A binder for this site had to cover greasy side chains while accommodating the charged groups and exposed backbone beside them. The target was a T9SS type A sorting domain-containing protein from Flavobacteriaceae, and the sequence used may represent a single domain of it.

Target sequence: MFSVFPNPITSGKVYINTEFNVEKQIQVFDILGKQVMMQTLKGRELNVSSLRSGVYILKVMEDGKTATRKLIIN

Starting minibinder, 71 residues: DEEAKIIEKVANEELEKAKNIPKLSKKDALKGMKFAHRKLKEAGLSKEETEDGVIIAHMKFLDLYKKLKAQ

Predicted complex (target, then binder):
């Protein structure tokens, strides 16, 4: 079970909760499918302050499971 | 299943609206996502199912659009 909050993001930080909360691979794409971020996350907090306001696609992979979410940066 | 078929149909409809655009812009993509949201809601998906389905439909649409423009 994945949850992502806050969404919309207003402070440049978003928290990703997963069932196991172990090391995650994070990809962020713009709405044209261009990868704008890729990192390994060892906690829950993802810093997206480098991204312009807009709509993005978040992909999270943890323990062989993948989830996607719409990410809104204000 | 039924939800997956609805999402695929919506992705194809998004493609129909955009197939003649020579270079897809972010503004075009946003319009496509709004279209997909409306269509999934009209099809009876819950709020959560619609939000998830919009992303799935849009990613399918992007794949189809790229393949169409590759030739």
């Amino acid at each position: 079970m994945f949850s992502v909050f806050p969404n919309p993001i207003t402070s440049g930080k978003v928290y990703i909760n997963t069932e196991f909360n172990v090391e995650k691979q994070i990809q962020v794409f713009d709405i044209l499918g261009k990868q704008v971020m890729m990192q390994t996350l060892k906690g829950r907090e993802l810093n997206v302050s480098s991204l312009r306001s807009g709509v993005y696609i978040l992909k999270v992979m943890e323990d062989g499971k993948t989830a996607t979410r719409k990410l809104i940066i204000n | 299943d039924e939800e997956a078929k609805i999402i695929e149909k919506v992705a194809n409809e998004e493609l129909e609206k955009a197939k003649n655009i020579p270079k897809l812009s972010k503004k075009d993509a946003l319009k496509g996502m709004k279209f997909a949201h409306r269509k999934l809601k009209e099809a009876g998906l819950s709020k959560e199912e619609t939000e998830d389905g919009v992303i799935i439909a849009h990613m399918k649409f992007l794949d189809l659009y790229k393949k169409l423009k590759a030739q």

All structures and changes in affinity here were computed from a model's assessment of the predicted interface, not measured.

The site combined a target loop, D30 to G33, with strands carrying V55, I57 and T66 to K70. Binder L24, K26, A29, L30, M33 and L62 gathered around the loop's I31 and L32, and binder H58 hydrogen-bonded to the backbone of I31. Over the strands, binder M59 lay against target I57, while binder I55 and E51 met target K70 through packing and a salt bridge, respectively. Each trial added binder mutations to the best design so far, called the reference, and was compared with it.

Trial 1 introduced M33→I + D52→K, and predicted affinity fell sharply. Binder M33, in helix 2, had rested on target I31, and D52, in helix 3, had grazed target R69. The variant could not be placed reliably. A branched side chain at 33 or a positive charge near R69 could each have been responsible.

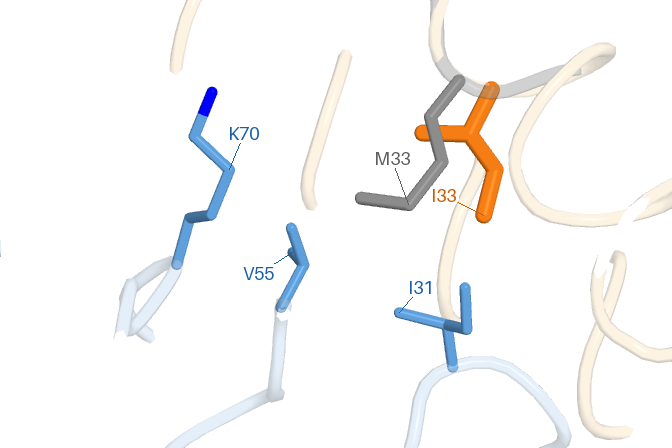
M33→I is superimposed on the reference complex near target I31, V55 and K70, with the old side chain gray, the new one orange and target residues blue. These views use one predicted model apiece and draw its polar contacts as dashes; some don't hold up in repeat predictions, and the text doesn't count them.

With K66→R in trial 2, predicted affinity held about level. The lysine, in helix 3, had no lasting target contact, whereas arginine hydrogen-bonded to the backbone of target L32. Meanwhile binder L30 lost its packing against target I31 and V55, which may have offset the new bond. The starting design remained the reference.

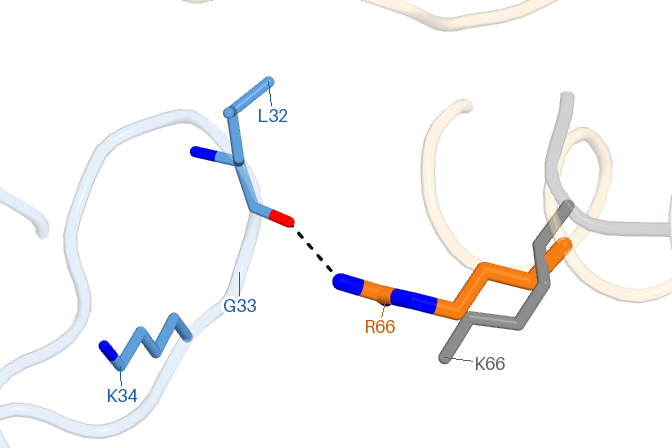
K66→R is shown with target L32, G33 and K34.

Trial 3 paired A29→G + H58→R, and predicted affinity fell steeply. Both original residues had engaged target I31, and no dependable complex emerged without them. Glycine can loosen a helix and arginine is much longer than histidine, but their effects could not be separated.

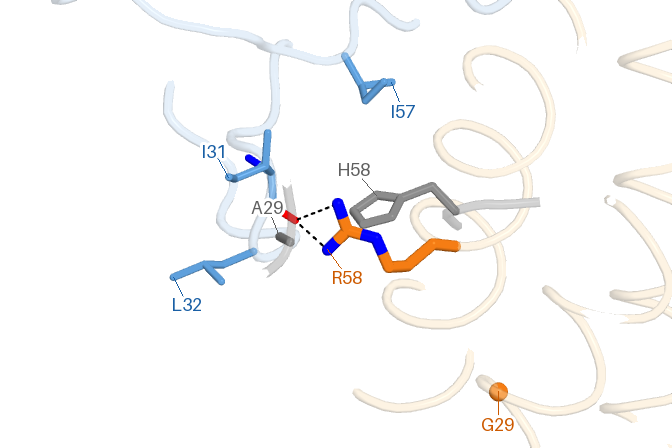
A29→G and H58→R appear with target I31, L32 and I57.

A29→Q, alone in trial 4, brought a large fall in predicted affinity. Alanine, in helix 2, had sat against target I31, and with glutamine the binding arrangement became uncertain. This spot probably had little room for a longer, polar side chain.

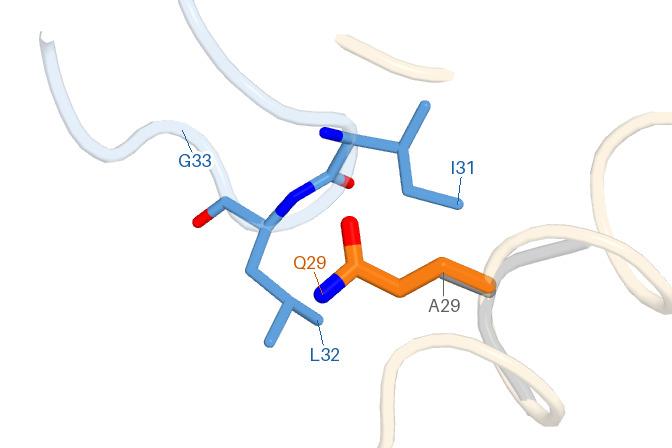
A29→Q is overlaid on the reference complex beside target I31, L32 and G33.

In trial 5 the mutation was L24→D, and predicted affinity fell. From a binder loop, leucine had leaned on target L32, which aspartate only brushed. A short, charged side chain probably made a poor cover for that hydrophobic surface.

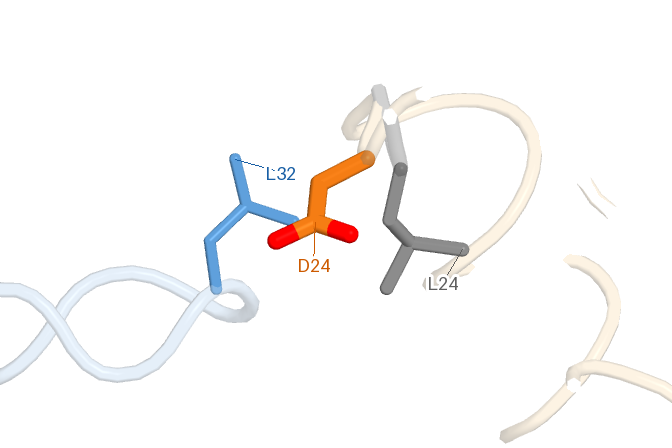
L24→D is drawn beside target L32.

Trial 6 made I55→V, and predicted affinity rose. In helix 3, isoleucine had contacted target K70, but valine nestled among target I57, T68, R69 and K70. Binder M33 also gained packing with target K70, and binder H58 with target I31. Valine has one carbon fewer, which seemingly let the helix settle closer to the strands. This variant became the reference.

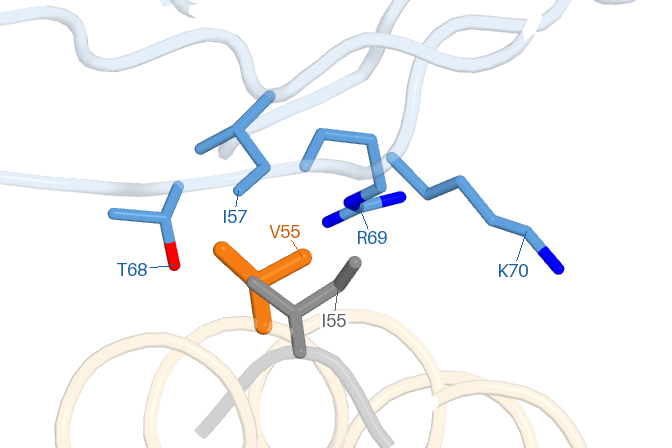
I55→V is shown among target I57, T68, R69 and K70.

After L24→F + E48→P + I56→W in trial 7, predicted affinity fell heavily. Binder L24 had covered target L32, binder I56 had skimmed target T68, and binder E48 had no steady partner on the target. The variant's position was unresolved. Proline may have disturbed helix 3, or either aromatic ring may have crowded the interface.

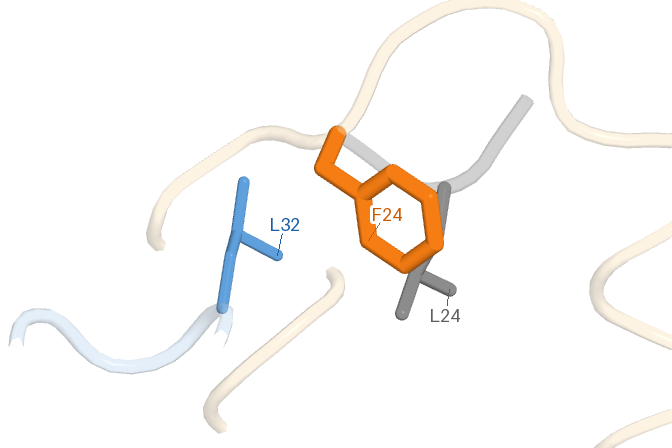
L24→F appears next to target L32.

Trial 8 combined D52→E + K66→R and gave a rise in predicted affinity. Glutamate, like aspartate, made only glancing contact with target T68 and R69. At binder position 66, a faint touch on target L32 became a hydrogen bond to its backbone. Arginine alone had been neutral in trial 2, but on a different reference, so neither mutation could take sole credit. Both were carried forward.

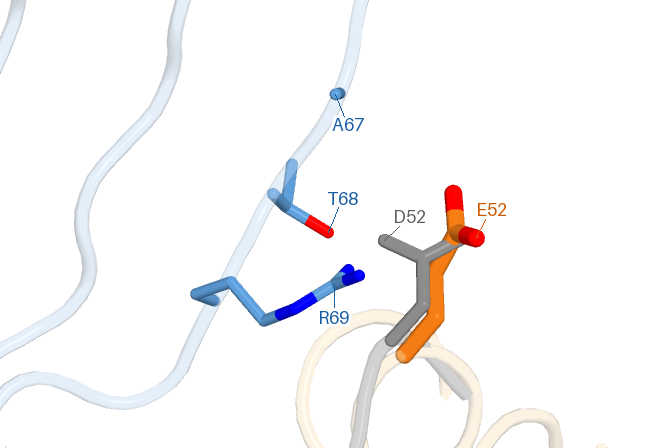
D52→E is drawn with target A67, T68 and R69.

K26→F + M59→S followed in trial 9, and predicted affinity fell a long way. Binder K26 had lain along target D30, I31 and L32, forming a salt bridge with D30, while binder M59 had covered target I57. No trustworthy arrangement was found for the variant. Losing the lysine's charge or the methionine's nonpolar reach could each have mattered.

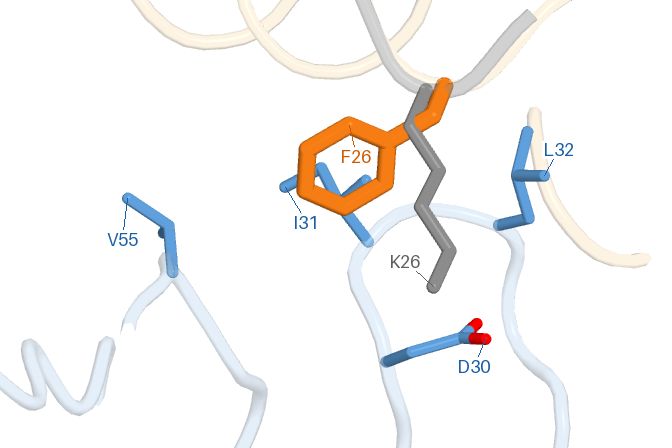
K26→F is superimposed on the reference complex near target D30, I31, L32 and V55.

Trial 10, E14→M + E49→Q, left predicted affinity essentially unchanged. These positions, in helices 1 and 3, had no persistent target contact before or after, and the mutations were not kept.

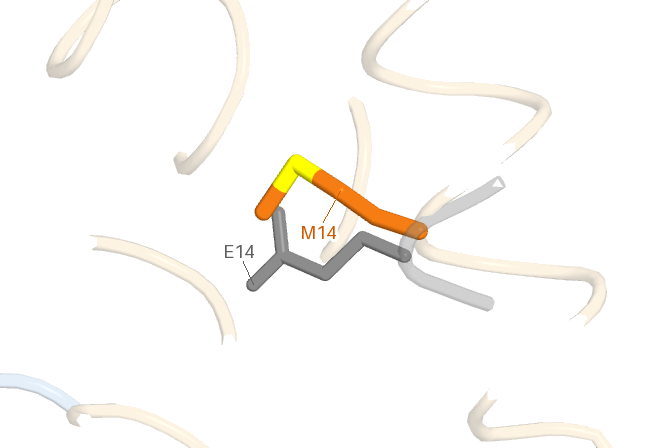
E14→M is shown with no target residue close enough to draw.

When trial 11 applied M33→I by itself, predicted affinity fell sharply. Methionine by then reached target I31, I57 and K70, whereas the isoleucine variant had no well-defined placement. Both residues are hydrophobic, so methionine's length and unbranched flexibility were probably what suited this space.

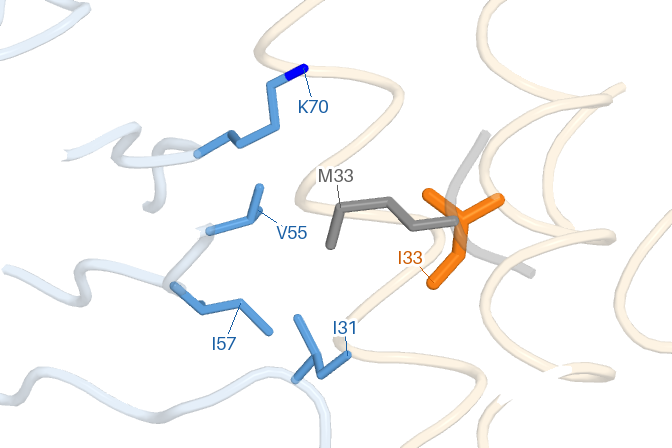
M33→I appears with target I31, V55, I57 and K70.

Trial 12 brought together L30→F + E51→R + E52→R, and the fall in predicted affinity was severe. Binder L30 had sat against target V55, and both glutamates had lightly touched target R69. The new contacts could not be established. Arginines beside R69 suggested charge repulsion, though the bulkier ring at binder position 30 could also have contributed.

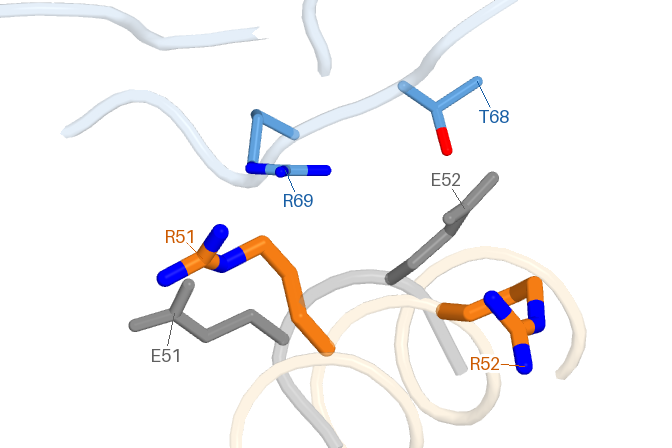
E51→R and E52→R are overlaid on the reference complex by target T68 and R69.

With M33→W + E52→I + L62→F in trial 13, predicted affinity fell drastically. The mutations replaced the methionine spanning target I31, I57 and K70, the glutamate near target T68 and R69, and the leucine against target L32. Crowding by the larger rings was plausible, but the complex was too uncertain to show it.

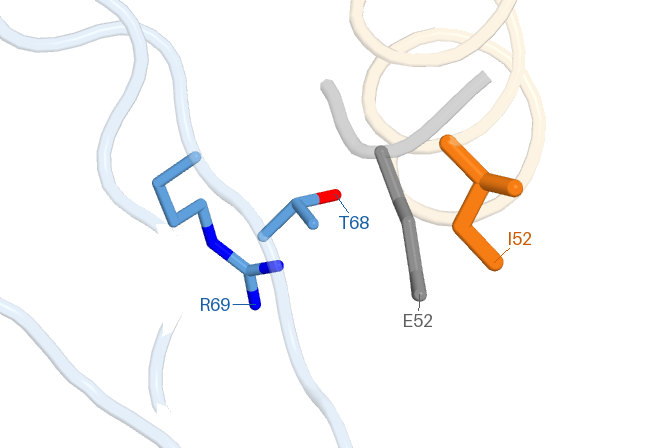
E52→I is superimposed on the reference complex beside target T68 and R69.

Trial 14 introduced K34→A + E49→Q + T50→I, and predicted affinity rose. None of these positions in helices 2 and 3 held a steady target contact, before or after. However, binder E51 now packed against target R69, and binder E52 hydrogen-bonded to the backbone of target T68. The effect was presumably indirect and could not be assigned to one mutation. All three entered the reference.

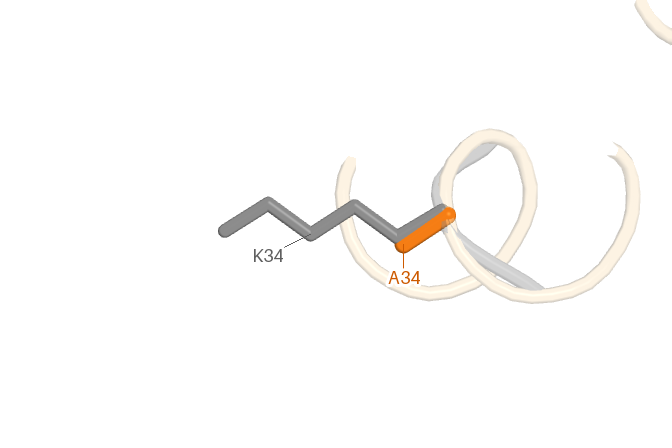
K34→A is shown without target residues, none being near enough to draw.

Under E51→L + L62→F in trial 15, predicted affinity fell steeply. Binder E51 had lain against target R69 and binder L62 against target L32, and the variant yielded no reliable complex. Both designs containing F62 had fared badly, which made it suspect, though it was never tested alone.

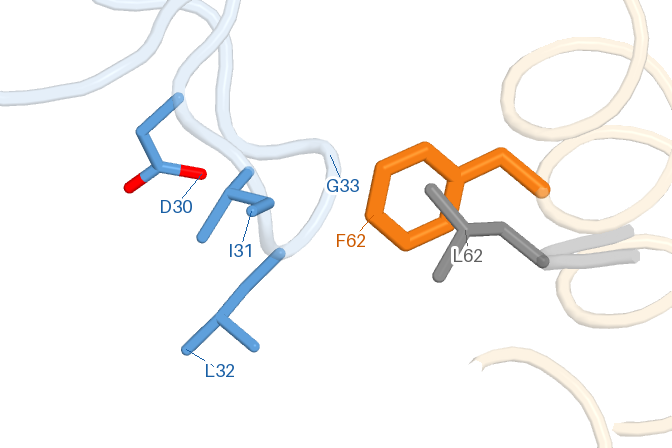
L62→F appears with target D30, I31, L32 and G33.

E52→G, in trial 16, produced a fall in predicted affinity. Glutamate had both packed against target T68 and bonded to its backbone, while glycine scarcely reached it. The lost contacts offered a likely explanation.

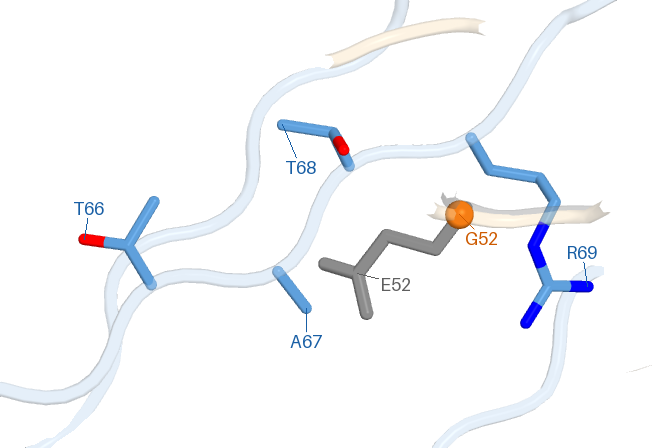
E52→G is drawn with target T66, A67, T68 and R69.

Trial 17 made S25→V + M59→D, and predicted affinity fell greatly. Binder loop position 25 only grazed target L32 either way. Aspartate traded methionine's packing against target I57 for a salt bridge with target K59, and binder E52 lost its bond to target T68. The new ion pair apparently did not repay those losses, although neither mutation was isolated.

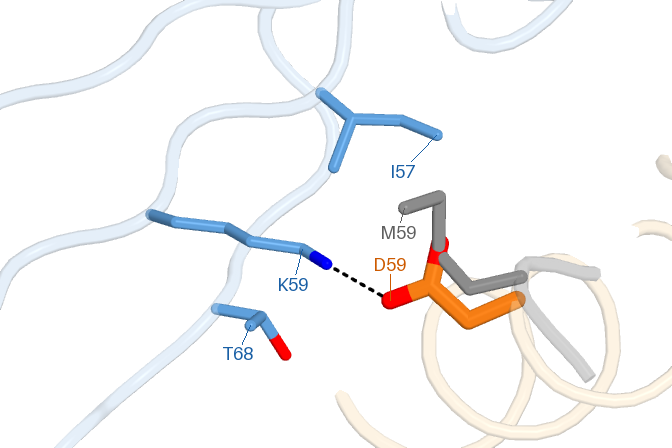
M59→D is shown with target I57, K59 and T68.

With K26→R + E52→A in trial 18, predicted affinity fell. Arginine kept the salt bridge to target D30 and the packing against I31 and L32, but approached the like charge of target R52. Alanine gave up the hydrogen bond to target T68. Either change could have been costly.

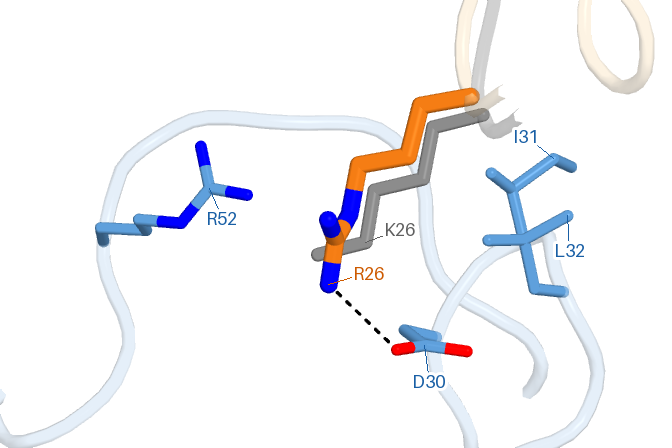
K26→R appears with target D30, I31, L32 and R52.

R66→N in trial 19 left predicted affinity about the same. Asparagine lost the hydrogen bond to the backbone of target L32, suggesting that this bond contributed little. The reference kept R66.

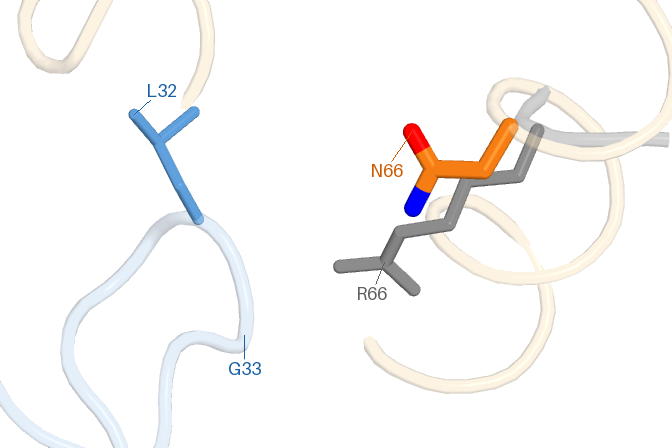
R66→N is drawn beside target L32 and G33.

The best design was that of trial 14, carrying K34→A + E49→Q + T50→I + D52→E + I55→V + K66→R. Its predicted affinity stood far above the start's, and its interface was modelled with confidence.

Final sequence: DEEAKIIEKVANEELEKAKNIPKLSKKDALKGMAFAHRKLKEAGLSKEQIEEGVVIAHMKFLDLYRKLKAQ

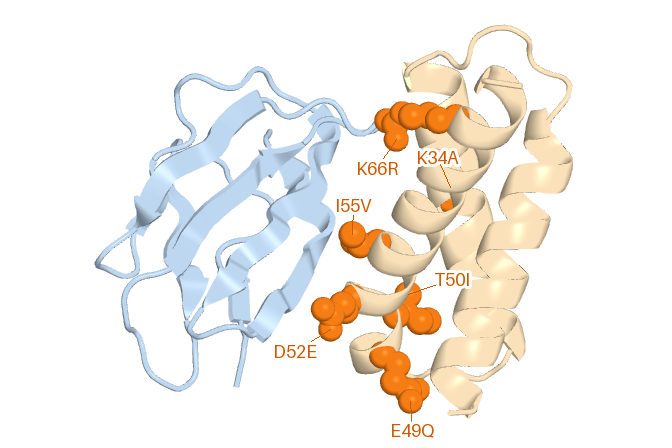
The final complex shows the target in pale blue and the binder in pale orange, with side chains that differ from the start as orange spheres.

The predictions favored a closely fitted nonpolar surface around target I31 and L32: leucines at binder positions 24, 30 and 62, a small alanine at 29 and a flexible methionine at 33. Over the strands they favored a compact valine at binder 55, with binder M59 covering target I57. Polar residues completed the fit, with binder K26 pairing with target D30, binder H58 and E52 bonding to target backbone, and binder E51 lying against target R69. The predictions disfavored aspartate at 24, glutamine at 29, isoleucine at 33 and removing the side chain at 52. Less certainly, because the mutations came in combinations, they argued against large aromatic rings in the interface, short polar residues at binder 59 and positive charge beside target R69.